# Side-chain replacements in a minibinder against an Actinomycetes acyltransferase

The target is a phospholipid/glycerol acyltransferase domain-containing protein from Actinomycetes.

Target sequence: MRRVHPVLDRIFRLAYRVTVLGQAQLPTSGPVILVANHSGVLDGPLVASLCPRVPHFLVKQELYAGLVGRLLTALGQIPVDRSTGDRRALAAAREVLDAGECVGVFPEGTRGAGEVESIQQGAAWLALQSGATVVPVACRGTRPAGRGAGALPRPRARILVAFGEPFVVRPGTRDDGRPLPGRERLRDATLQVHQRLRDHVAATPPR

Starting binder sequence: SLFDDLEKLGEDLVEFLAEEAKNPEKFEKLQAEWLAKFAAVDEKVKGSNADLVDYIEAFLKGLEKGLAKQ

The two are predicted to dock like this:
């Protein structure tokens, strides 16, 4: 039985001028949380197709229709229903990590700021609960200039996917060395993740 | 068949790439035309239960066929 992942990899590399950096830094086994910046509709599909280990992203359930929905299902992507479901989606992501597999998260959310705070903290929560290695990912070139987030990049557009340095989220401590209480621990862990992602994106060359 | 449609869709993507390279000002028109073809094929996928890998490989075969014509 053949897998869709290698065929999608070939398709993207044919349709676009793809550069992948830092893939050797990705742990070859064990649970990994990929945290990626998000700017275009293809960010998730590109990372899922070009990553050496297929990551399971959280994807809004409205995309689960037709060929796209079948591809998302075949790649093991995790549907999210915002009306009922951040907790269920995070539980499914935790199960993937418990199985020693990869999860992908866009910590800034898929829609906008503020109202997706629980998803924005989800990568940090998963990291604290699982102890999984976190790998920042920078995506460039997936949103055509002056176009909406749903527009496809031009044929043969230059696209860059850069895997950054792995890290483990460290539990924060008070000035006196005692552990931070639960809510502060999550906020601190979220800042660690955002700082590492921001630093990685800033250090990633242009496409 | 749906597989023929997917193959043609892949072949048409290569034609789009080649035409855009020669005439970059046509990008928006060519993208819209190709996306419309994709949407029509996607509608037919809803009525079929064939193996997903076979659909995707038909599309890839179309890409390879289009490249051989260049």

Every structure and outcome here is a computed prediction, and none rests on measurement.

## L52→Q and Y55→W

Q: In binder helix 3, L52 rests against target V4, R70 and L71, while Y55 grazes R70. What do L52→Q and Y55→W do together?

A: The pair is expected to hurt, so the starting design remains the running best. The mutant has no reliable bound pose. Polar glutamine probably suits the hydrophobic V4 and L71 poorly, though tryptophan may share the blame.

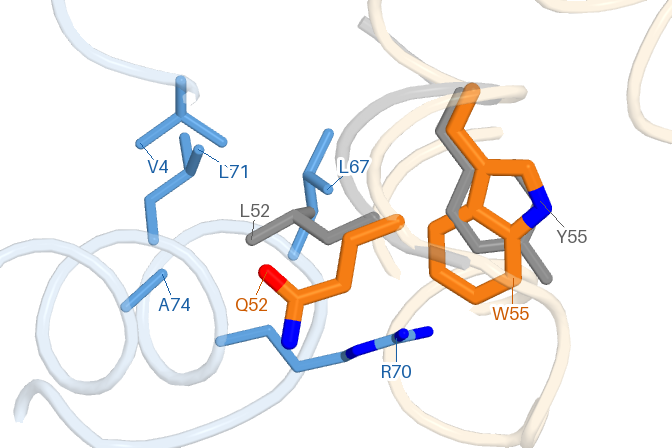
L52→Q and Y55→W are overlaid on the earlier pose near target V4, R70 and L71, with old side chains gray, new ones orange and target residues blue. The close-ups each come from a single predicted structure, whose polar contacts are dashed; the description keeps to bonds found in a majority of the models.

## L17→Q

Q: Binder L17, in helix 1, lies against target P155. How does the similarly sized glutamine fare?

A: It is expected to hurt, and leucine stays. The binder's placement becomes uncertain, plausibly because an amide is a poor partner for proline's nonpolar ring.

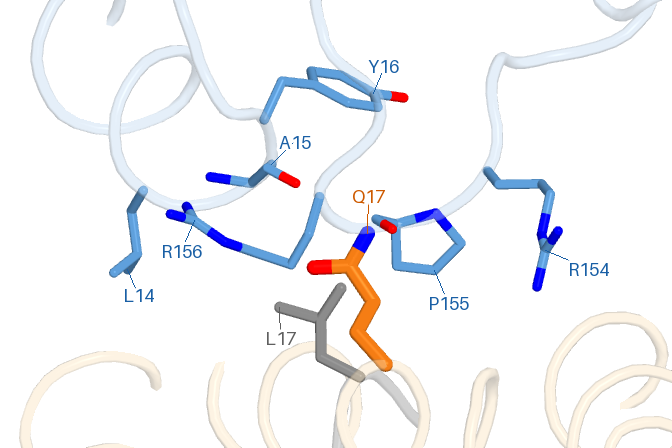
L17→Q is overlaid on the earlier pose near target Y16, R154 and P155.

## Y55→W

Q: Binder Y55 only brushes target R70. What happens when Y55→W comes alone?

A: This replacement is expected to hurt on its own and is dropped. No dependable pose emerges, but the larger ring may be hard to accommodate.

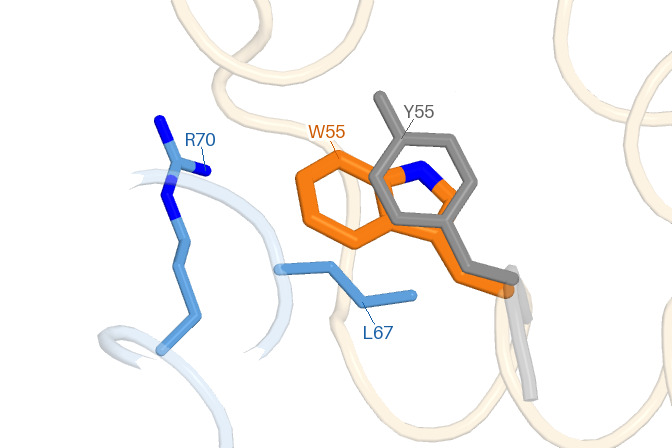
Y55→W is shown beside target L67 and R70.

## D42→F

Q: In binder helix 2, D42 hydrogen-bonds to the backbone of target L67. What does phenylalanine do here?

A: The mutant is expected to hurt badly and cannot be placed reliably, so D42 stays. A phenyl ring cannot make that hydrogen bond, which may help hold the helix in position.

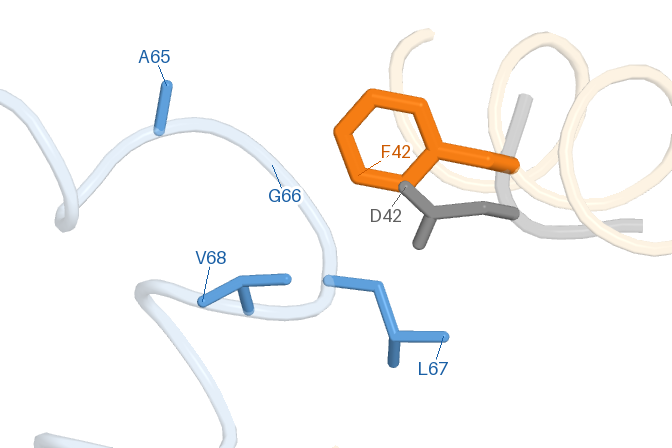
D42→F is shown with target G66, L67 and V68.

## Q31→Y

Q: Binder Q31, in helix 2, makes glancing contact with target R147 and L152. How does tyrosine compare?

A: Tyrosine is expected to hurt a great deal and is set aside. The pose is too uncertain to show why, although a rigid ring might crowd the target loop.

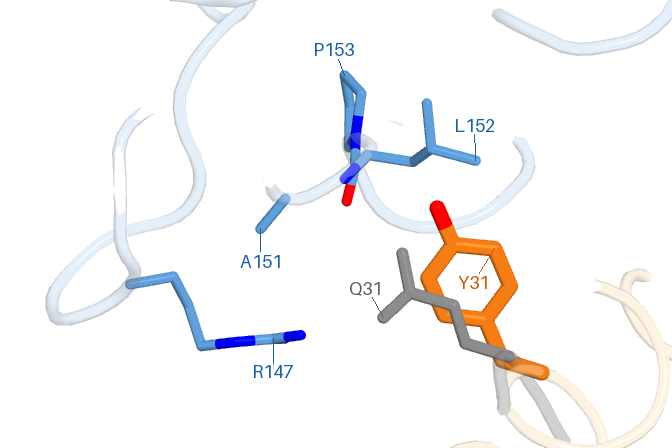
Q31→Y is overlaid on the earlier pose near target R147, A151, L152 and P153.

## E28→D and K46→Y

Q: Along binder helix 2, E28 skims target R147 and K46 leans on target G66. What follows from E28→D with K46→Y?

A: Together they are expected to hurt, and neither is kept. One shortens an acid and the other trades a flexible cation for a ring, but without a trustworthy pose or single mutants the cause stays open.

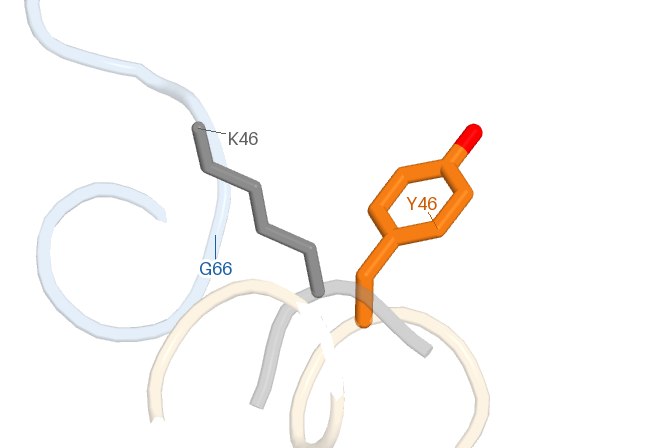
K46→Y is shown next to target G66.

## L35→I

Q: Binder L35, in helix 2, touches target L152. What is the effect of its isomer, isoleucine?

A: The expected effect is neutral, and the running best keeps leucine. I35 makes no lasting target contact, which suggests that this position contributes little to the interface.

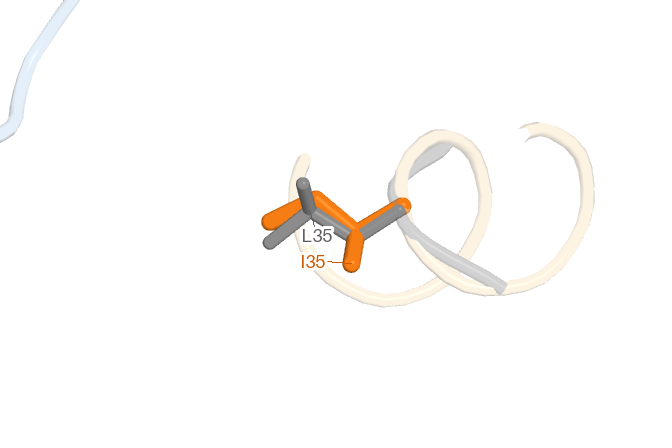
L35→I is shown with the old binder overlaid on the new pose and no target residue near enough to draw.

## Q31→M

Q: Binder Q31 lies just within reach of target R147 and L152. How does flexible, nonpolar methionine do?

A: Methionine is expected to hurt, though less than tyrosine, so Q31 remains. Again the pose is unresolved. Both replacements remove an amide, so its polarity may matter more than its light contacts suggest.

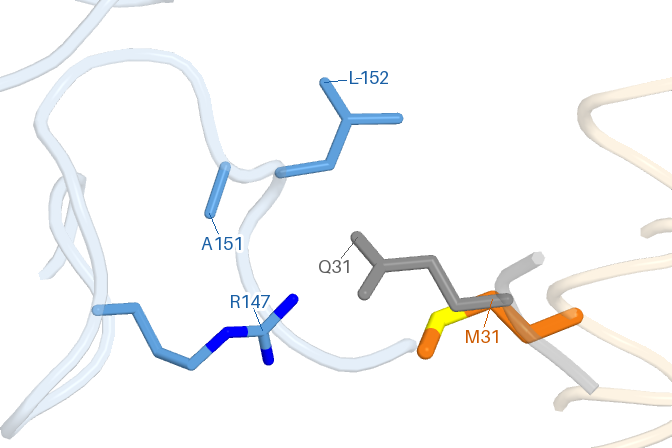
Q31→M is overlaid on the earlier pose near target R147, A151 and L152.

## Y55→V

Q: Binder Y55 hardly engages target R70 from helix 3. What does the small, branched valine do?

A: Y55→V is expected to help and enters the running best. V55 packs against target L67, as binder F38 now does in place of V45, and binder V53 shifts from target R2 to R3. Since tryptophan goes the other way, less bulk probably lets the helices settle around target L67.

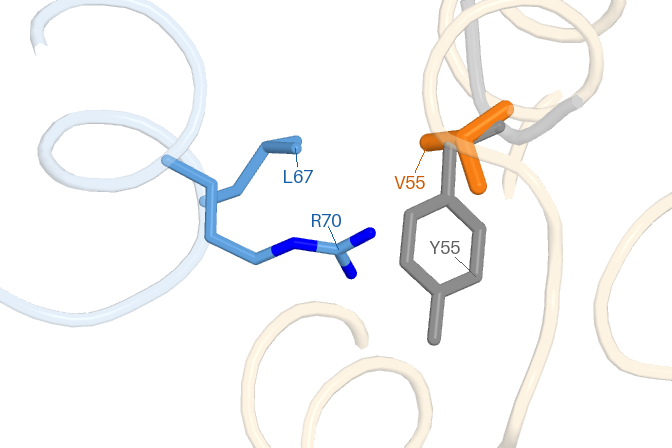
Y55→V is shown beside target L67 and R70.

## L17→V

Q: In the running best, binder L17 contacts target L152 and P155. How does valine compare?

A: It is expected to help and is carried forward. V17 retains only L152, while binder F27 gains target G150 and binder L67 reaches target P155. A compact side chain that stays nonpolar, unlike glutamine, may let this target loop sit more snugly.

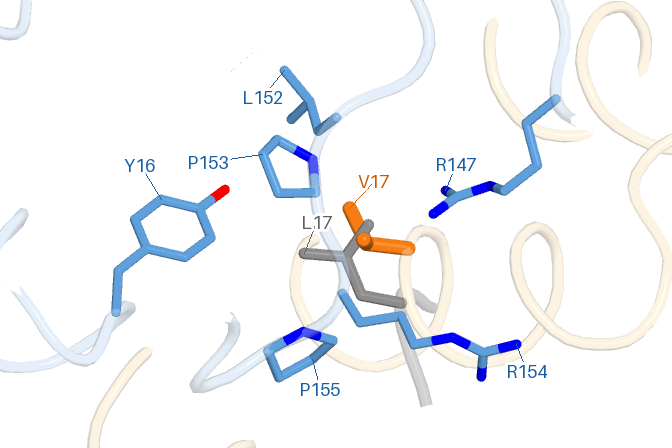
L17→V is shown with target L152, R154 and P155.

## I56→L and E64→R

Q: In binder helix 3, I56 meets target V4 and V7, and E64 rests on target L14. What comes of I56→L with E64→R?

A: The combination is expected to help, and both join the running best. L56 keeps V4 and V7 and adds target L8, I11 and L71, while R64 lies near the like-charged target R10.

Elsewhere, binder V14, E20 and V45 pick up packing contacts, and A21, P24 and F27 lose some. Leucine's fuller fit is the likelier benefit, but neither replacement is tested alone.

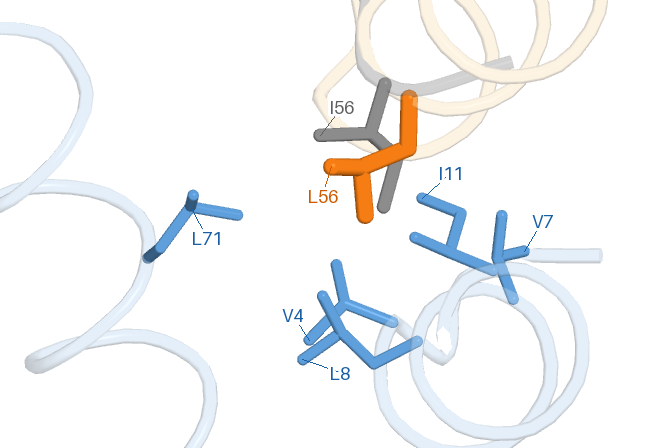
I56→L is shown among target V4, V7, L8, I11 and L71.

## D51→Y and R64→M

Q: Binder loop residue D51 forms a salt bridge with target R2, and binder R64 sits close to target R10. What do D51→Y and R64→M do?

A: They are expected to hurt severely, and both are discarded. The mutant has no convincing pose. Losing the salt bridge may outweigh any relief of repulsion, though the two effects cannot be separated.

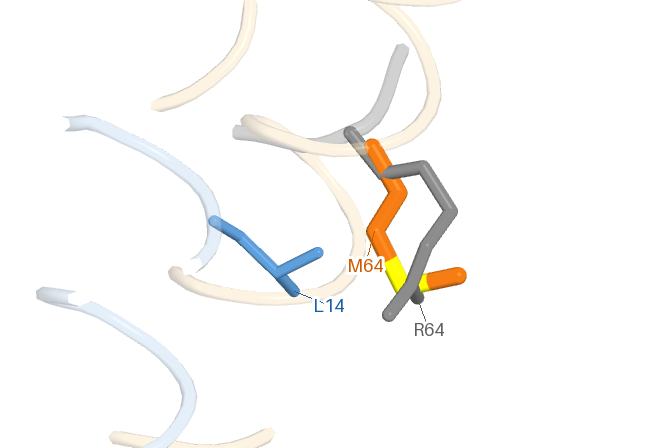
R64→M is shown beside target L14.

## V53→Y

Q: Near the start of binder helix 3, V53 nestles against target R2 and V4. How does tyrosine fare?

A: V53→Y is expected to hurt greatly, so valine stays. With the binder's position unclear, one can only infer that the ring is too large to sit beside the target's N-terminus.

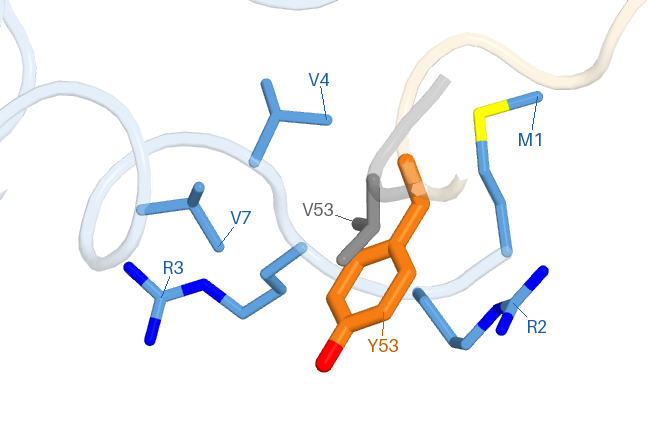
V53→Y is shown with target M1, R2, R3, V4 and V7.

## A18→M

Q: Binder A18, in helix 1, touches target P155. What does the longer methionine do?

A: This replacement is expected to help, and the mutant becomes the running best. M18 still contacts P155. Binder A21 gains packing and a backbone hydrogen bond with target R154, and binder P24 meets target R147, while the recently gained packing by binder V14, E20 and V45 is lost. Methionine may reseat the target loop toward the end of helix 1.

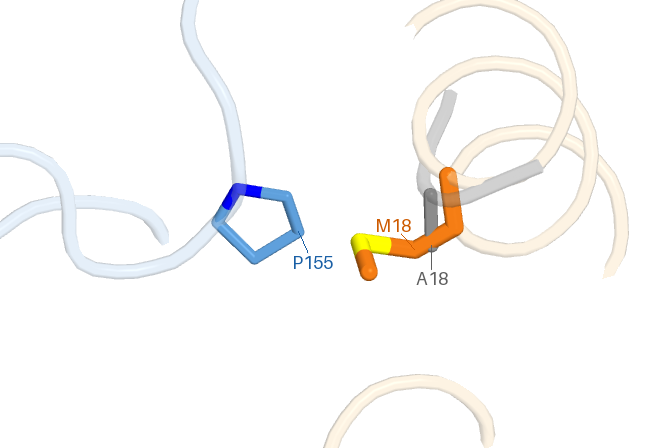
A18→M is shown against target P155.

## L56→A

Q: Binder L56 sits among target V4, V7, L8, I11 and L71. What happens with alanine, a good helix former?

A: Alanine is expected to hurt sharply, and L56 is retained. A56 scarcely reaches L71, and binder L52 also loses target V4 and L71. Leucine apparently fills this hydrophobic patch and supports the neighbouring packing.

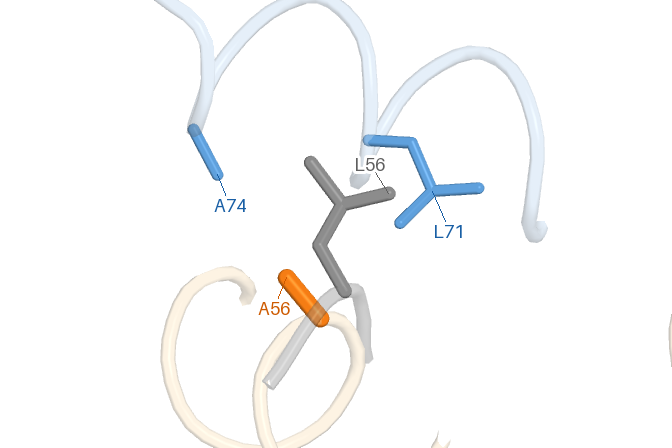
L56→A is shown near target L71 and A74, with the old binder overlaid on the new pose.

## L63→F and R64→K

Q: In binder helix 3, L63 lightly touches target I11 and L14, and R64 neighbours target R10. How do L63→F and R64→K fare?

A: The pair is expected to hurt, leaving the running best unchanged. F63 reaches target A15, and K64 contacts L14 while staying near R10. However, binder L56 loses I11 and binder L60 loses L14. The ring may lever the helix away, although lysine's part is not isolated.

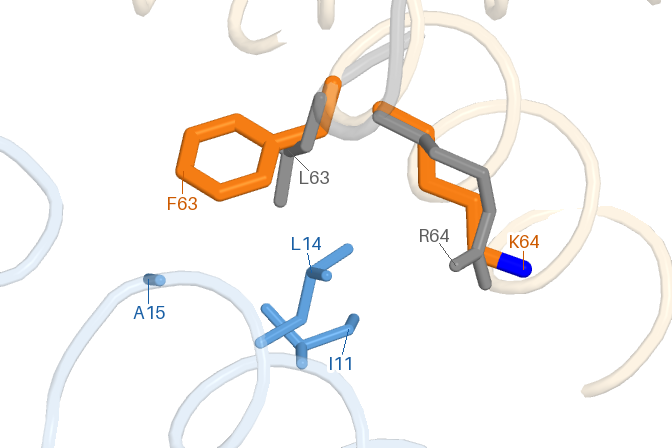
L63→F and R64→K are shown with target I11, L14 and A15.

## The overall best design

The best design carries L17→V, A18→M, Y55→V, I56→L and E64→R. Together, these are expected to help greatly relative to the start.

Final binder sequence: SLFDDLEKLGEDLVEFVMEEAKNPEKFEKLQAEWLAKFAAVDEKVKGSNADLVDVLEAFLKGLRKGLAKQ

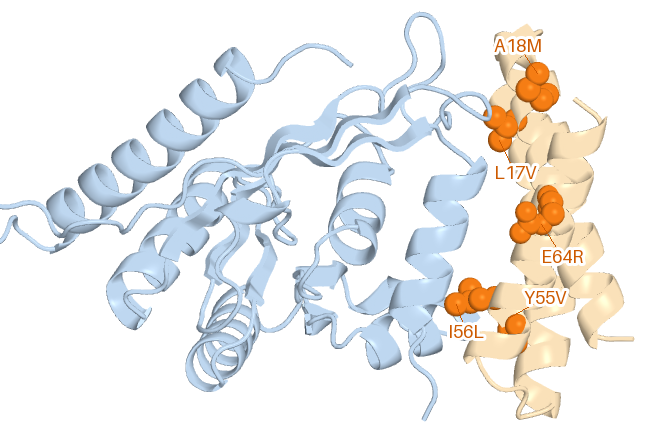
The final complex is shown with the target pale blue, the binder pale orange and side chains that differ from the start as orange spheres.

## What this target wants from a binder

The predictions favor an aliphatic face on binder helix 3. L56 lies at its centre against target V4, V7, L8, I11 and L71, flanked by binder L52 and L60. Valine is preferred to the aromatic residues tried at binder positions 53 and 55, with V55 and F38 covering target L67.

Against the target loop from R147 to P155, they favor a compact nonpolar residue at binder position 17 and methionine at 18, alongside a backbone hydrogen bond from A21. They also favor keeping the binder's polar contacts: D42 to the backbone of target L67, D51 and D54 to target R2, E57 to target R10, and E20 to target R147. Of these acids, only D42 is tested alone. The value of binder R64 near target R10 remains uncertain.

On the binder, the predictions argue against shrinking L56 to alanine, placing glutamine at 17, exchanging Q31 for tyrosine or methionine, and putting bulky rings at 42, 53 or 55.